# Shaping a minibinder against a DUF3489 protein

The starting design is a 92-residue helical minibinder that lays its first two helices against a DUF3489 domain-containing protein from Alphaproteobacteria. Nothing here is measured: all structures and effects on binding are computed predictions.

Target sequence: MIALLSRQDGATIEVLIAATGWLPHTVRAVLSGLRKKGHRIDRQKDGDAGSVYRILLSPTVEAAPSVSDAAV

Starting binder: SAMLRELLEIAGEADGLLRRARRAPGYRSYAVKMAKVLADEEIEIARDNGYVELMNNAYELKAALAERPPDISVLERIVRRIKRVSRRLINQ

Computed backbone of the complex, before any changes:
Amino acid sequence: MIALLSRQDGATIEVLIAATGWLPHTVRAVLSGLRKKGHRIDRQKDGDAGSVYRILLSPTVEAAPSVSDAAV
Amino acid sequence: SAMLRELLEIAGEADGLLRRARRAPGYRSYAVKMAKVLADEEIEIARDNGYVELMNNAYELKAALAERPPDISVLERIVRRIKRVSRRLINQ
């Protein structure tokens, strides 16, 4: 699920349901839990698709603030 | 109106949880926990898109979910109202 949220275009609930096989309320609960753990989950409306969810900046895994170290 | 359809879908998810909780007492704690998540998302989406009536209904749902014990019939009535209001707004 995090891989889909990390895509440039993010993911809708429908995409997340299709990828996981989970019930819709389960997908929404996991998104809520990620926010509570400190992940920055953005929600943007996409006119025809509804809400699109995306992880902003970096996940809290390993070395989150190392963007400058990735430059070369 | 894709946001209104999403608000209706969220309410439908809550409705399904509550119907199961009424018939299966052991499911009630889970259903209430999940319904709180859904109510928070309903509030956020309704607020961000200016659907004041739906936002107020979602706040009412959240308050009813916090009752000890929560009244499943009251919760179902509020959710059905959210669905009805959402359908009305979609058709306007």

The binder's Glu6, Ile10, Leu38 and Glu41 surround the target's Arg28. On one side, binder Leu17, Tyr30 and Met34 cover target His25; on the other, polar side chains meet target Arg35, Arg43 and Lys45. Each variant mutates the reference, the best binder so far.

## Variant 1

Problem: What comes of changing glutamate 13 to glutamine, asparagine 49 to aspartate and asparagine 57 to leucine?

Solution: The variant ranks far worse. Originally, Glu13 rests on target Pro24, Asn49 hydrogen-bonds to target Lys45, and Asn57 has no steady contact. The variant cannot be placed reliably, leaving the cause open.

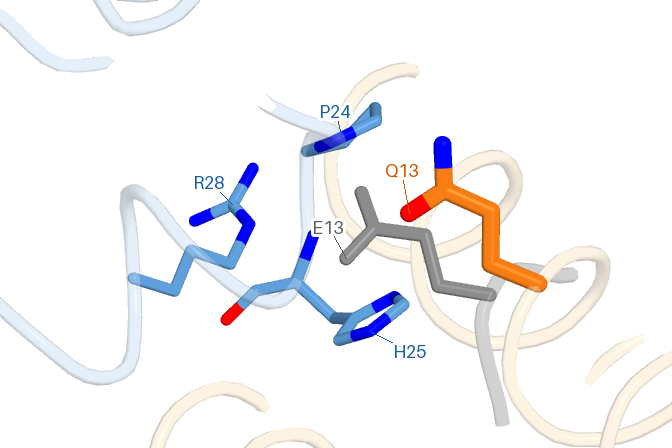
Glutamate 13 (gray) to glutamine (orange), overlaid on the reference pose near target Pro24, His25 and Arg28 (blue). Only one of the repeated predictions is pictured each time, with dashes for its possible hydrogen bonds; the description keeps to bonds found in a majority of the models.

## Variant 2

Problem: What about glutamate 13 to glutamine, alanine 24 to glutamate and glutamate 41 to aspartate?

Solution: The modelled interface improves, and this becomes the reference. Gln13 stays on target Pro24 and adds a hydrogen bond to the His25 backbone. The shorter Asp41 keeps its salt bridge to target Arg28 but loses the packing there and a hydrogen bond to target Tyr53. Binder Tyr30 stops packing against target His25, and loop position 24 still has no steady contact. The new bond may outweigh these losses, though no mutation is isolated.

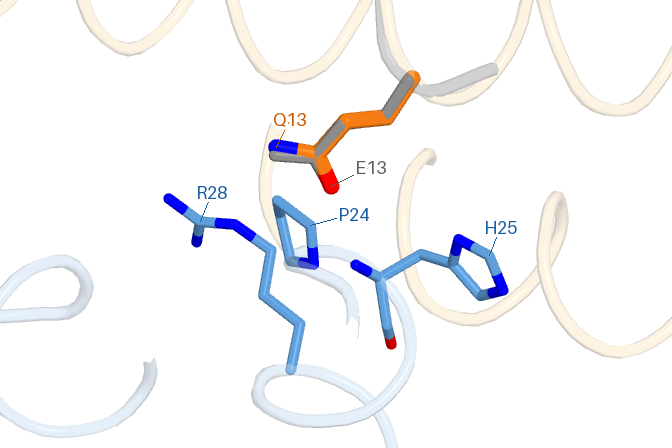
Glutamate 13 to glutamine, beside target Pro24, His25 and Arg28.

## Variant 3

Problem: How does glutamate 67 to glycine fare?

Solution: It ranks about the same, so the reference stays. Neither residue makes lasting target contact from this loop.

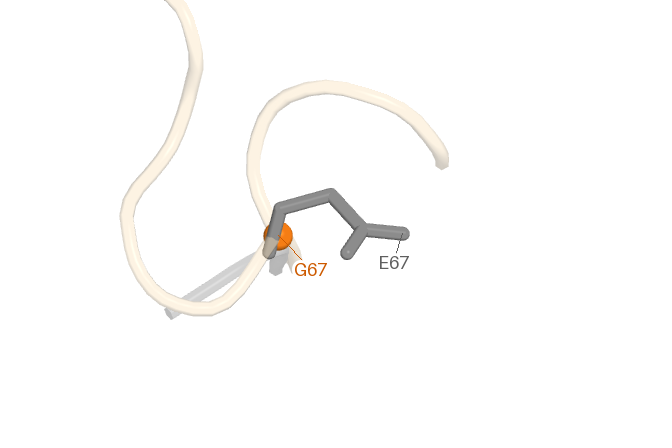
Glutamate 67 to glycine, with no target residue nearby.

## Variant 4

Problem: What follows from glutamate 6 to serine?

Solution: The modelled interaction gets much weaker. Glu6 forms a salt bridge with target Arg28 and hydrogen-bonds to target Ser51 through both backbone and side chain. Short, neutral serine probably cannot span these partners, and no dependable pose emerges.

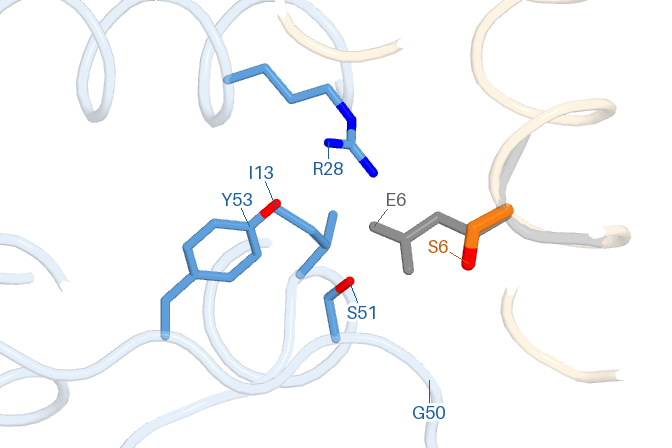
Glutamate 6 to serine, overlaid near target Arg28 and Ser51.

## Variant 5

Problem: What does leucine 38 to methionine do?

Solution: It is far inferior by the score. Like leucine, methionine lies against target His25 and Arg28. Binder Tyr30 regains its packing on His25, but Gln13 loses its bond to that residue's backbone. The longer, unbranched side chain may shift the local fit.

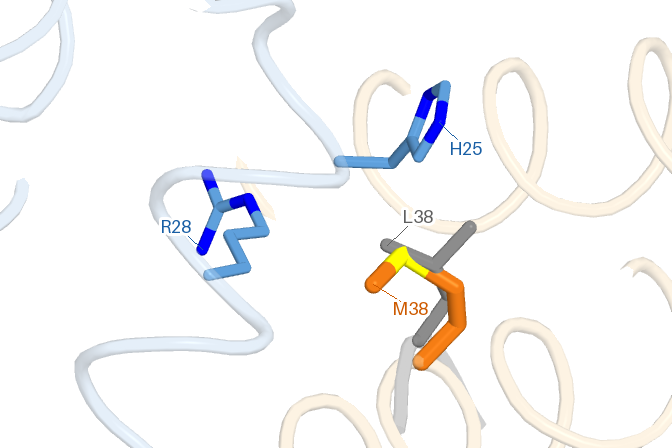
Leucine 38 to methionine, beside target His25 and Arg28.

## Variant 6

Problem: How do leucine 17 to methionine and leucine 38 to valine fare together?

Solution: The modelled interface deteriorates sharply. Both leucines touch target His25, and Leu38 also meets target Arg28. The replacements remain hydrophobic yet give no reliable pose, suggesting that shape matters.

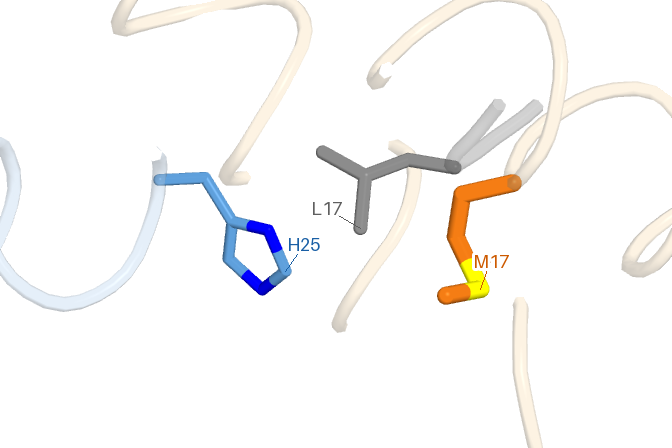
Leucine 17 to methionine, overlaid near target His25.

## Variant 7

Problem: What is the effect of glutamine 13 to asparagine?

Solution: This ranks far worse, and its placement is uncertain. Asparagine keeps the amide but is one carbon shorter, perhaps too short to both rest on target Pro24 and reach the His25 backbone.

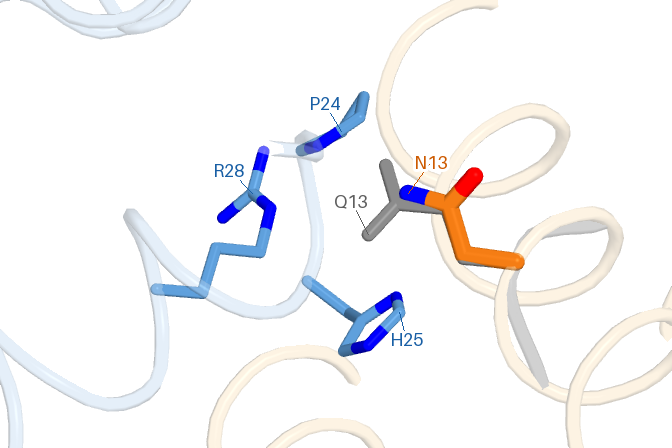
Glutamine 13 to asparagine, overlaid near target Pro24 and His25.

## Variant 8

Problem: What about isoleucine 10 to arginine, glutamate 44 to asparagine and isoleucine 45 to leucine?

Solution: By the score, the variant is far inferior, with no trustworthy pose. Arg10 puts positive charge where Ile10 touched target Arg28. Asn44 removes the charge that paired with target Arg35 and Arg43, while Leu45 reshapes a contact with Arg43. Any of these could contribute.

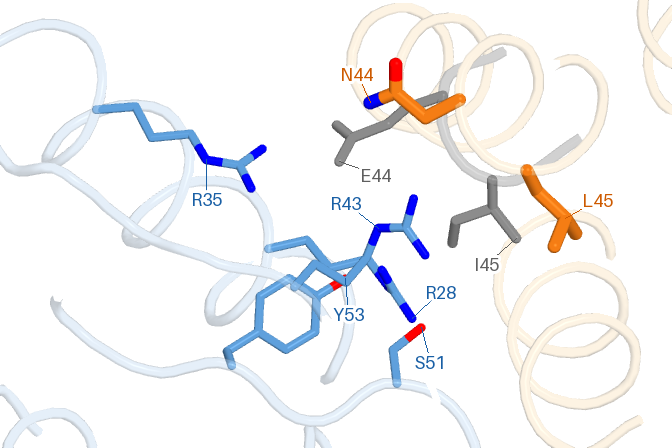
Glutamate 44 to asparagine and isoleucine 45 to leucine, overlaid near target Arg35 and Arg43.

## Variant 9

Problem: What happens with glutamate 44 to aspartate and asparagine 49 to arginine?

Solution: The modelled interaction becomes far weaker. Asp44 keeps the salt bridge to target Arg43 and adds a backbone hydrogen bond, but loses the packing there and the bridge to target Arg35. Arg49 only grazes target Lys45, replacing a hydrogen bond with likely repulsion. New packing by binder Tyr30 and Asp48 does not compensate.

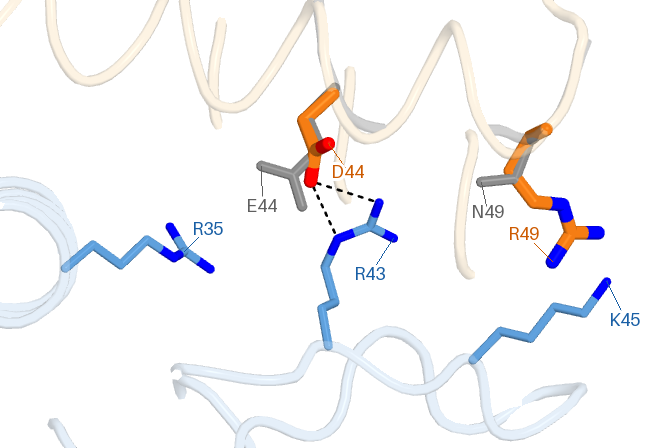
Glutamate 44 to aspartate and asparagine 49 to arginine, beside target Arg35, Arg43 and Lys45.

## Variant 10

Problem: How do methionine 3 to alanine, leucine 17 to tyrosine and glutamate 44 to asparagine fare?

Solution: Together they rank much worse, leaving the pose unresolved. Possible causes are reduced packing against target Lys45 and Gly50 at position 3, crowding of target His25 at 17, and lost salt bridges at 44.

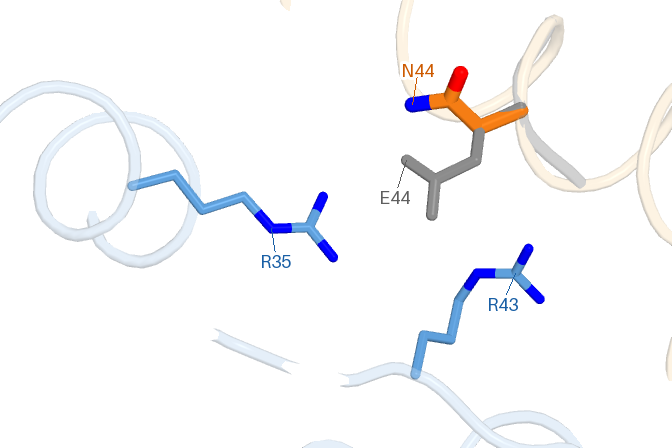
Glutamate 44 to asparagine, overlaid near target Arg35 and Arg43.

## Variant 11

Problem: What comes of glutamate 9 to aspartate and valine 74 to arginine?

Solution: The pair is superior by the score and is carried forward. Position 9 still holds a negative charge near target Glu14, and position 74, on the fourth helix, has no steady contact before or after. The contacts do not explain the gain.

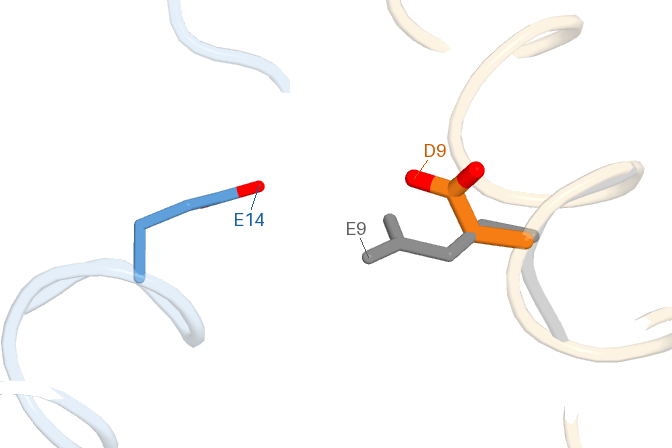
Glutamate 9 to aspartate, beside target Glu14.

## Variant 12

Problem: What about tyrosine 30 to histidine, methionine 34 to arginine and aspartate 41 to alanine?

Solution: The modelled interface deteriorates greatly, and no clear pose remains. In the reference, Tyr30 hydrogen-bonds to target His25, Met34 covers target His25 and Ala29, and Asp41 pairs with target Arg28. Alanine cannot form that salt bridge, but the three effects are inseparable.

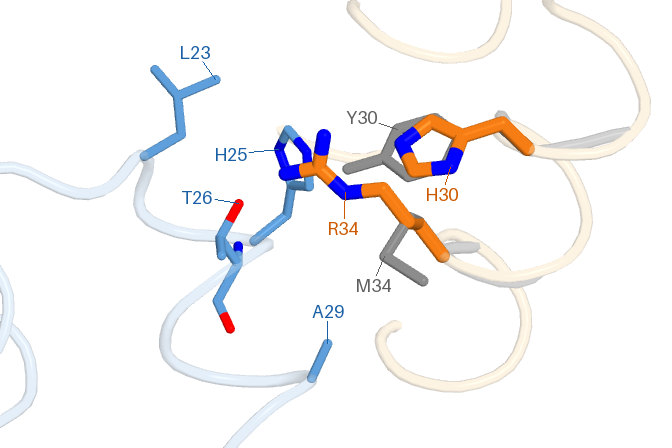
Tyrosine 30 to histidine and methionine 34 to arginine, overlaid near target His25 and Ala29.

## Variant 13

Problem: What does isoleucine 45 to phenylalanine do?

Solution: It ranks far worse and cannot be placed with confidence. Ile45 sits against target Arg43, where an aromatic ring may be too bulky.

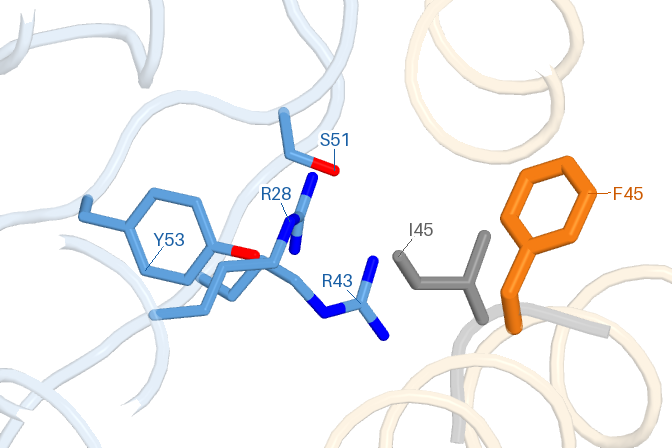
Isoleucine 45 to phenylalanine, overlaid near target Arg43 and Tyr53.

## Variant 14

Problem: How does isoleucine 10 to leucine fare?

Solution: A much weaker modelled interaction results, without a reliable pose. The two residues are the same size, so packing against target Arg28 may depend on where the side chain branches.

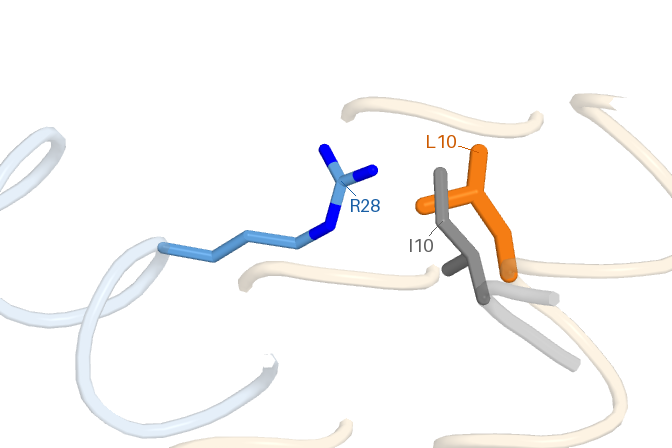
Isoleucine 10 to leucine, beside target Arg28.

## Variant 15

Problem: What follows from aspartate 41 to tyrosine?

Solution: The result is far inferior by the score, and its pose is doubtful. Tyrosine lacks the charge that paired with target Arg28, and its ring probably crowds the site.

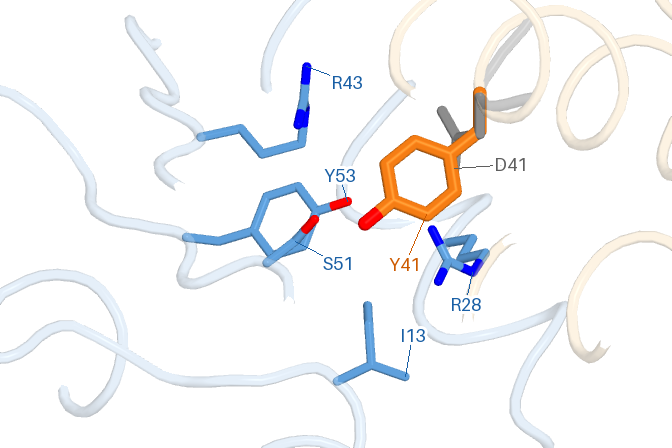
Aspartate 41 to tyrosine, overlaid near target Arg28 and Tyr53.

## Variant 16

Problem: What is the effect of leucine 38 to arginine?

Solution: The modelled interface deteriorates severely, with no settled placement. A hydrophobic contact with target His25 and Arg28 gives way to a positive side chain that Arg28 likely repels.

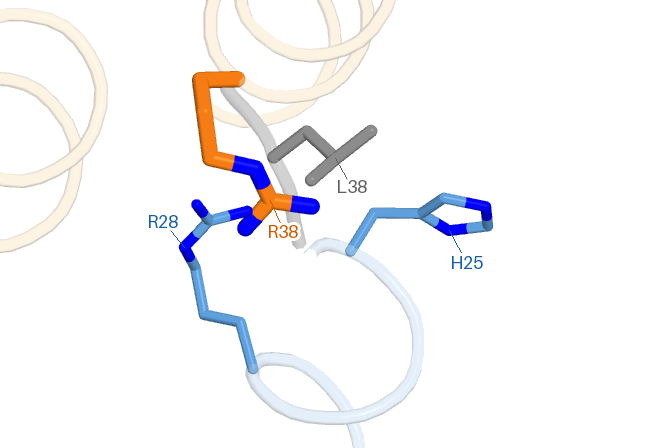
Leucine 38 to arginine, beside target His25 and Arg28.

## Variant 17

Problem: What does asparagine 49 to aspartate do alone?

Solution: The modelled interaction gets stronger, and the mutation is kept. In the current reference, Asn49 only brushes target Arg43 and Lys45. Aspartate, similar in size but negative, forms a salt bridge with Lys45, which probably explains the gain. Variant 1 also carried this mutation, so a combination's outcome need not apply to each part.

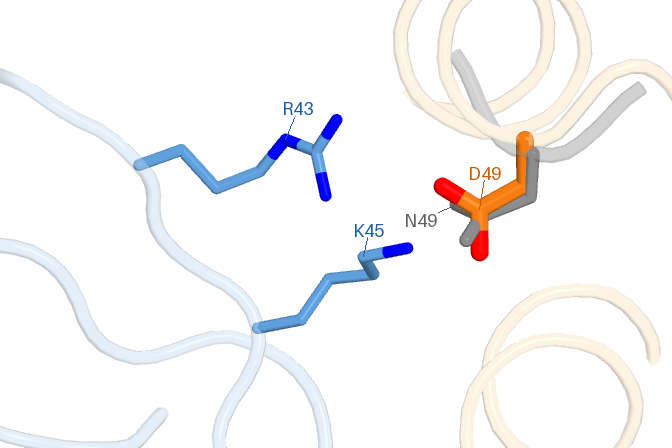
Asparagine 49 to aspartate, beside target Arg43 and Lys45.

## Variant 18

Problem: What happens with glutamate 6 to arginine, leucine 38 to alanine and glutamate 44 to arginine?

Solution: This combination ranks far worse and yields no dependable pose. The reversed charges probably repel target Arg28, Arg35 and Arg43, the former salt-bridge partners, while alanine offers less packing for target His25 and Arg28.

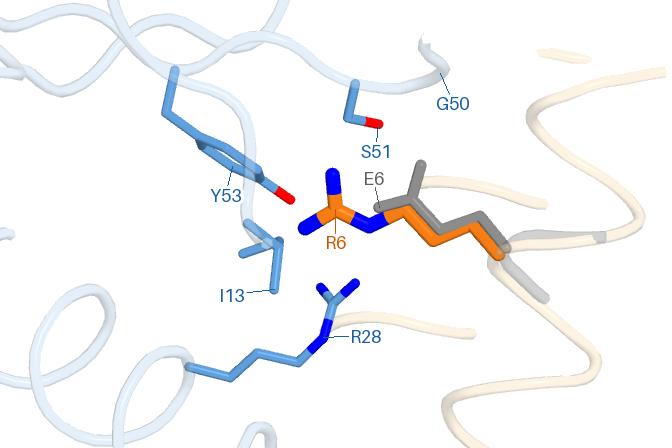
Glutamate 6 to arginine, overlaid near target Arg28 and Ser51.

## What this target wants

The best design is variant 17, which ranks far better than the start and has a confidently predicted interface. It carries Asp9, Gln13, Glu24, Asp41, Asp49 and Arg74.

Final binder: SAMLRELLDIAGQADGLLRRARREPGYRSYAVKMAKVLADDEIEIARDDGYVELMNNAYELKAALAERPPDISRLERIVRRIKRVSRRLINQ

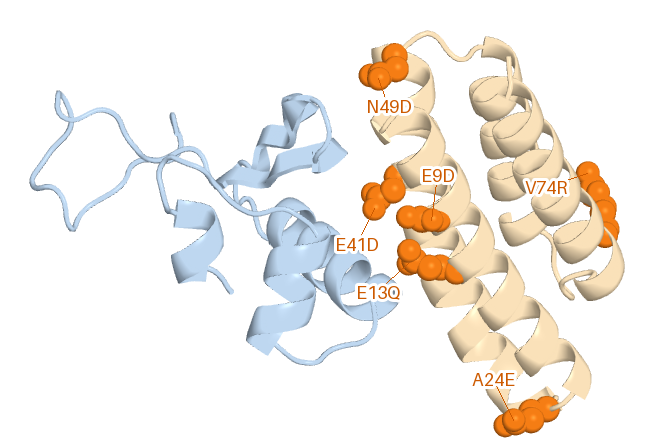
The final complex, with the target pale blue, the binder pale orange and the mutated side chains as orange spheres.

The predictions favor acidic binder residues facing the target's positive ones: Glu6 and Asp41 for Arg28, Glu44 for Arg35 and Arg43, Asp48 for Arg43, and Asp49 for Lys45. They also favor glutamine at 13, long enough to reach the target's His25 backbone.

Hydrophobic contacts appear to need precise shapes. Single mutations support the binder's Ile10, Leu38 and Ile45, while its Met3, Leu17 and Met34, like the hydrogen-bonding Tyr30, are tested only in combinations.

The predictions disfavor positive charges facing the basic patch, shorter side chains at 6 and 13, and aromatic rings at 41 and 45. Even conservative hydrophobic swaps at 10 and 38 are costly in the model.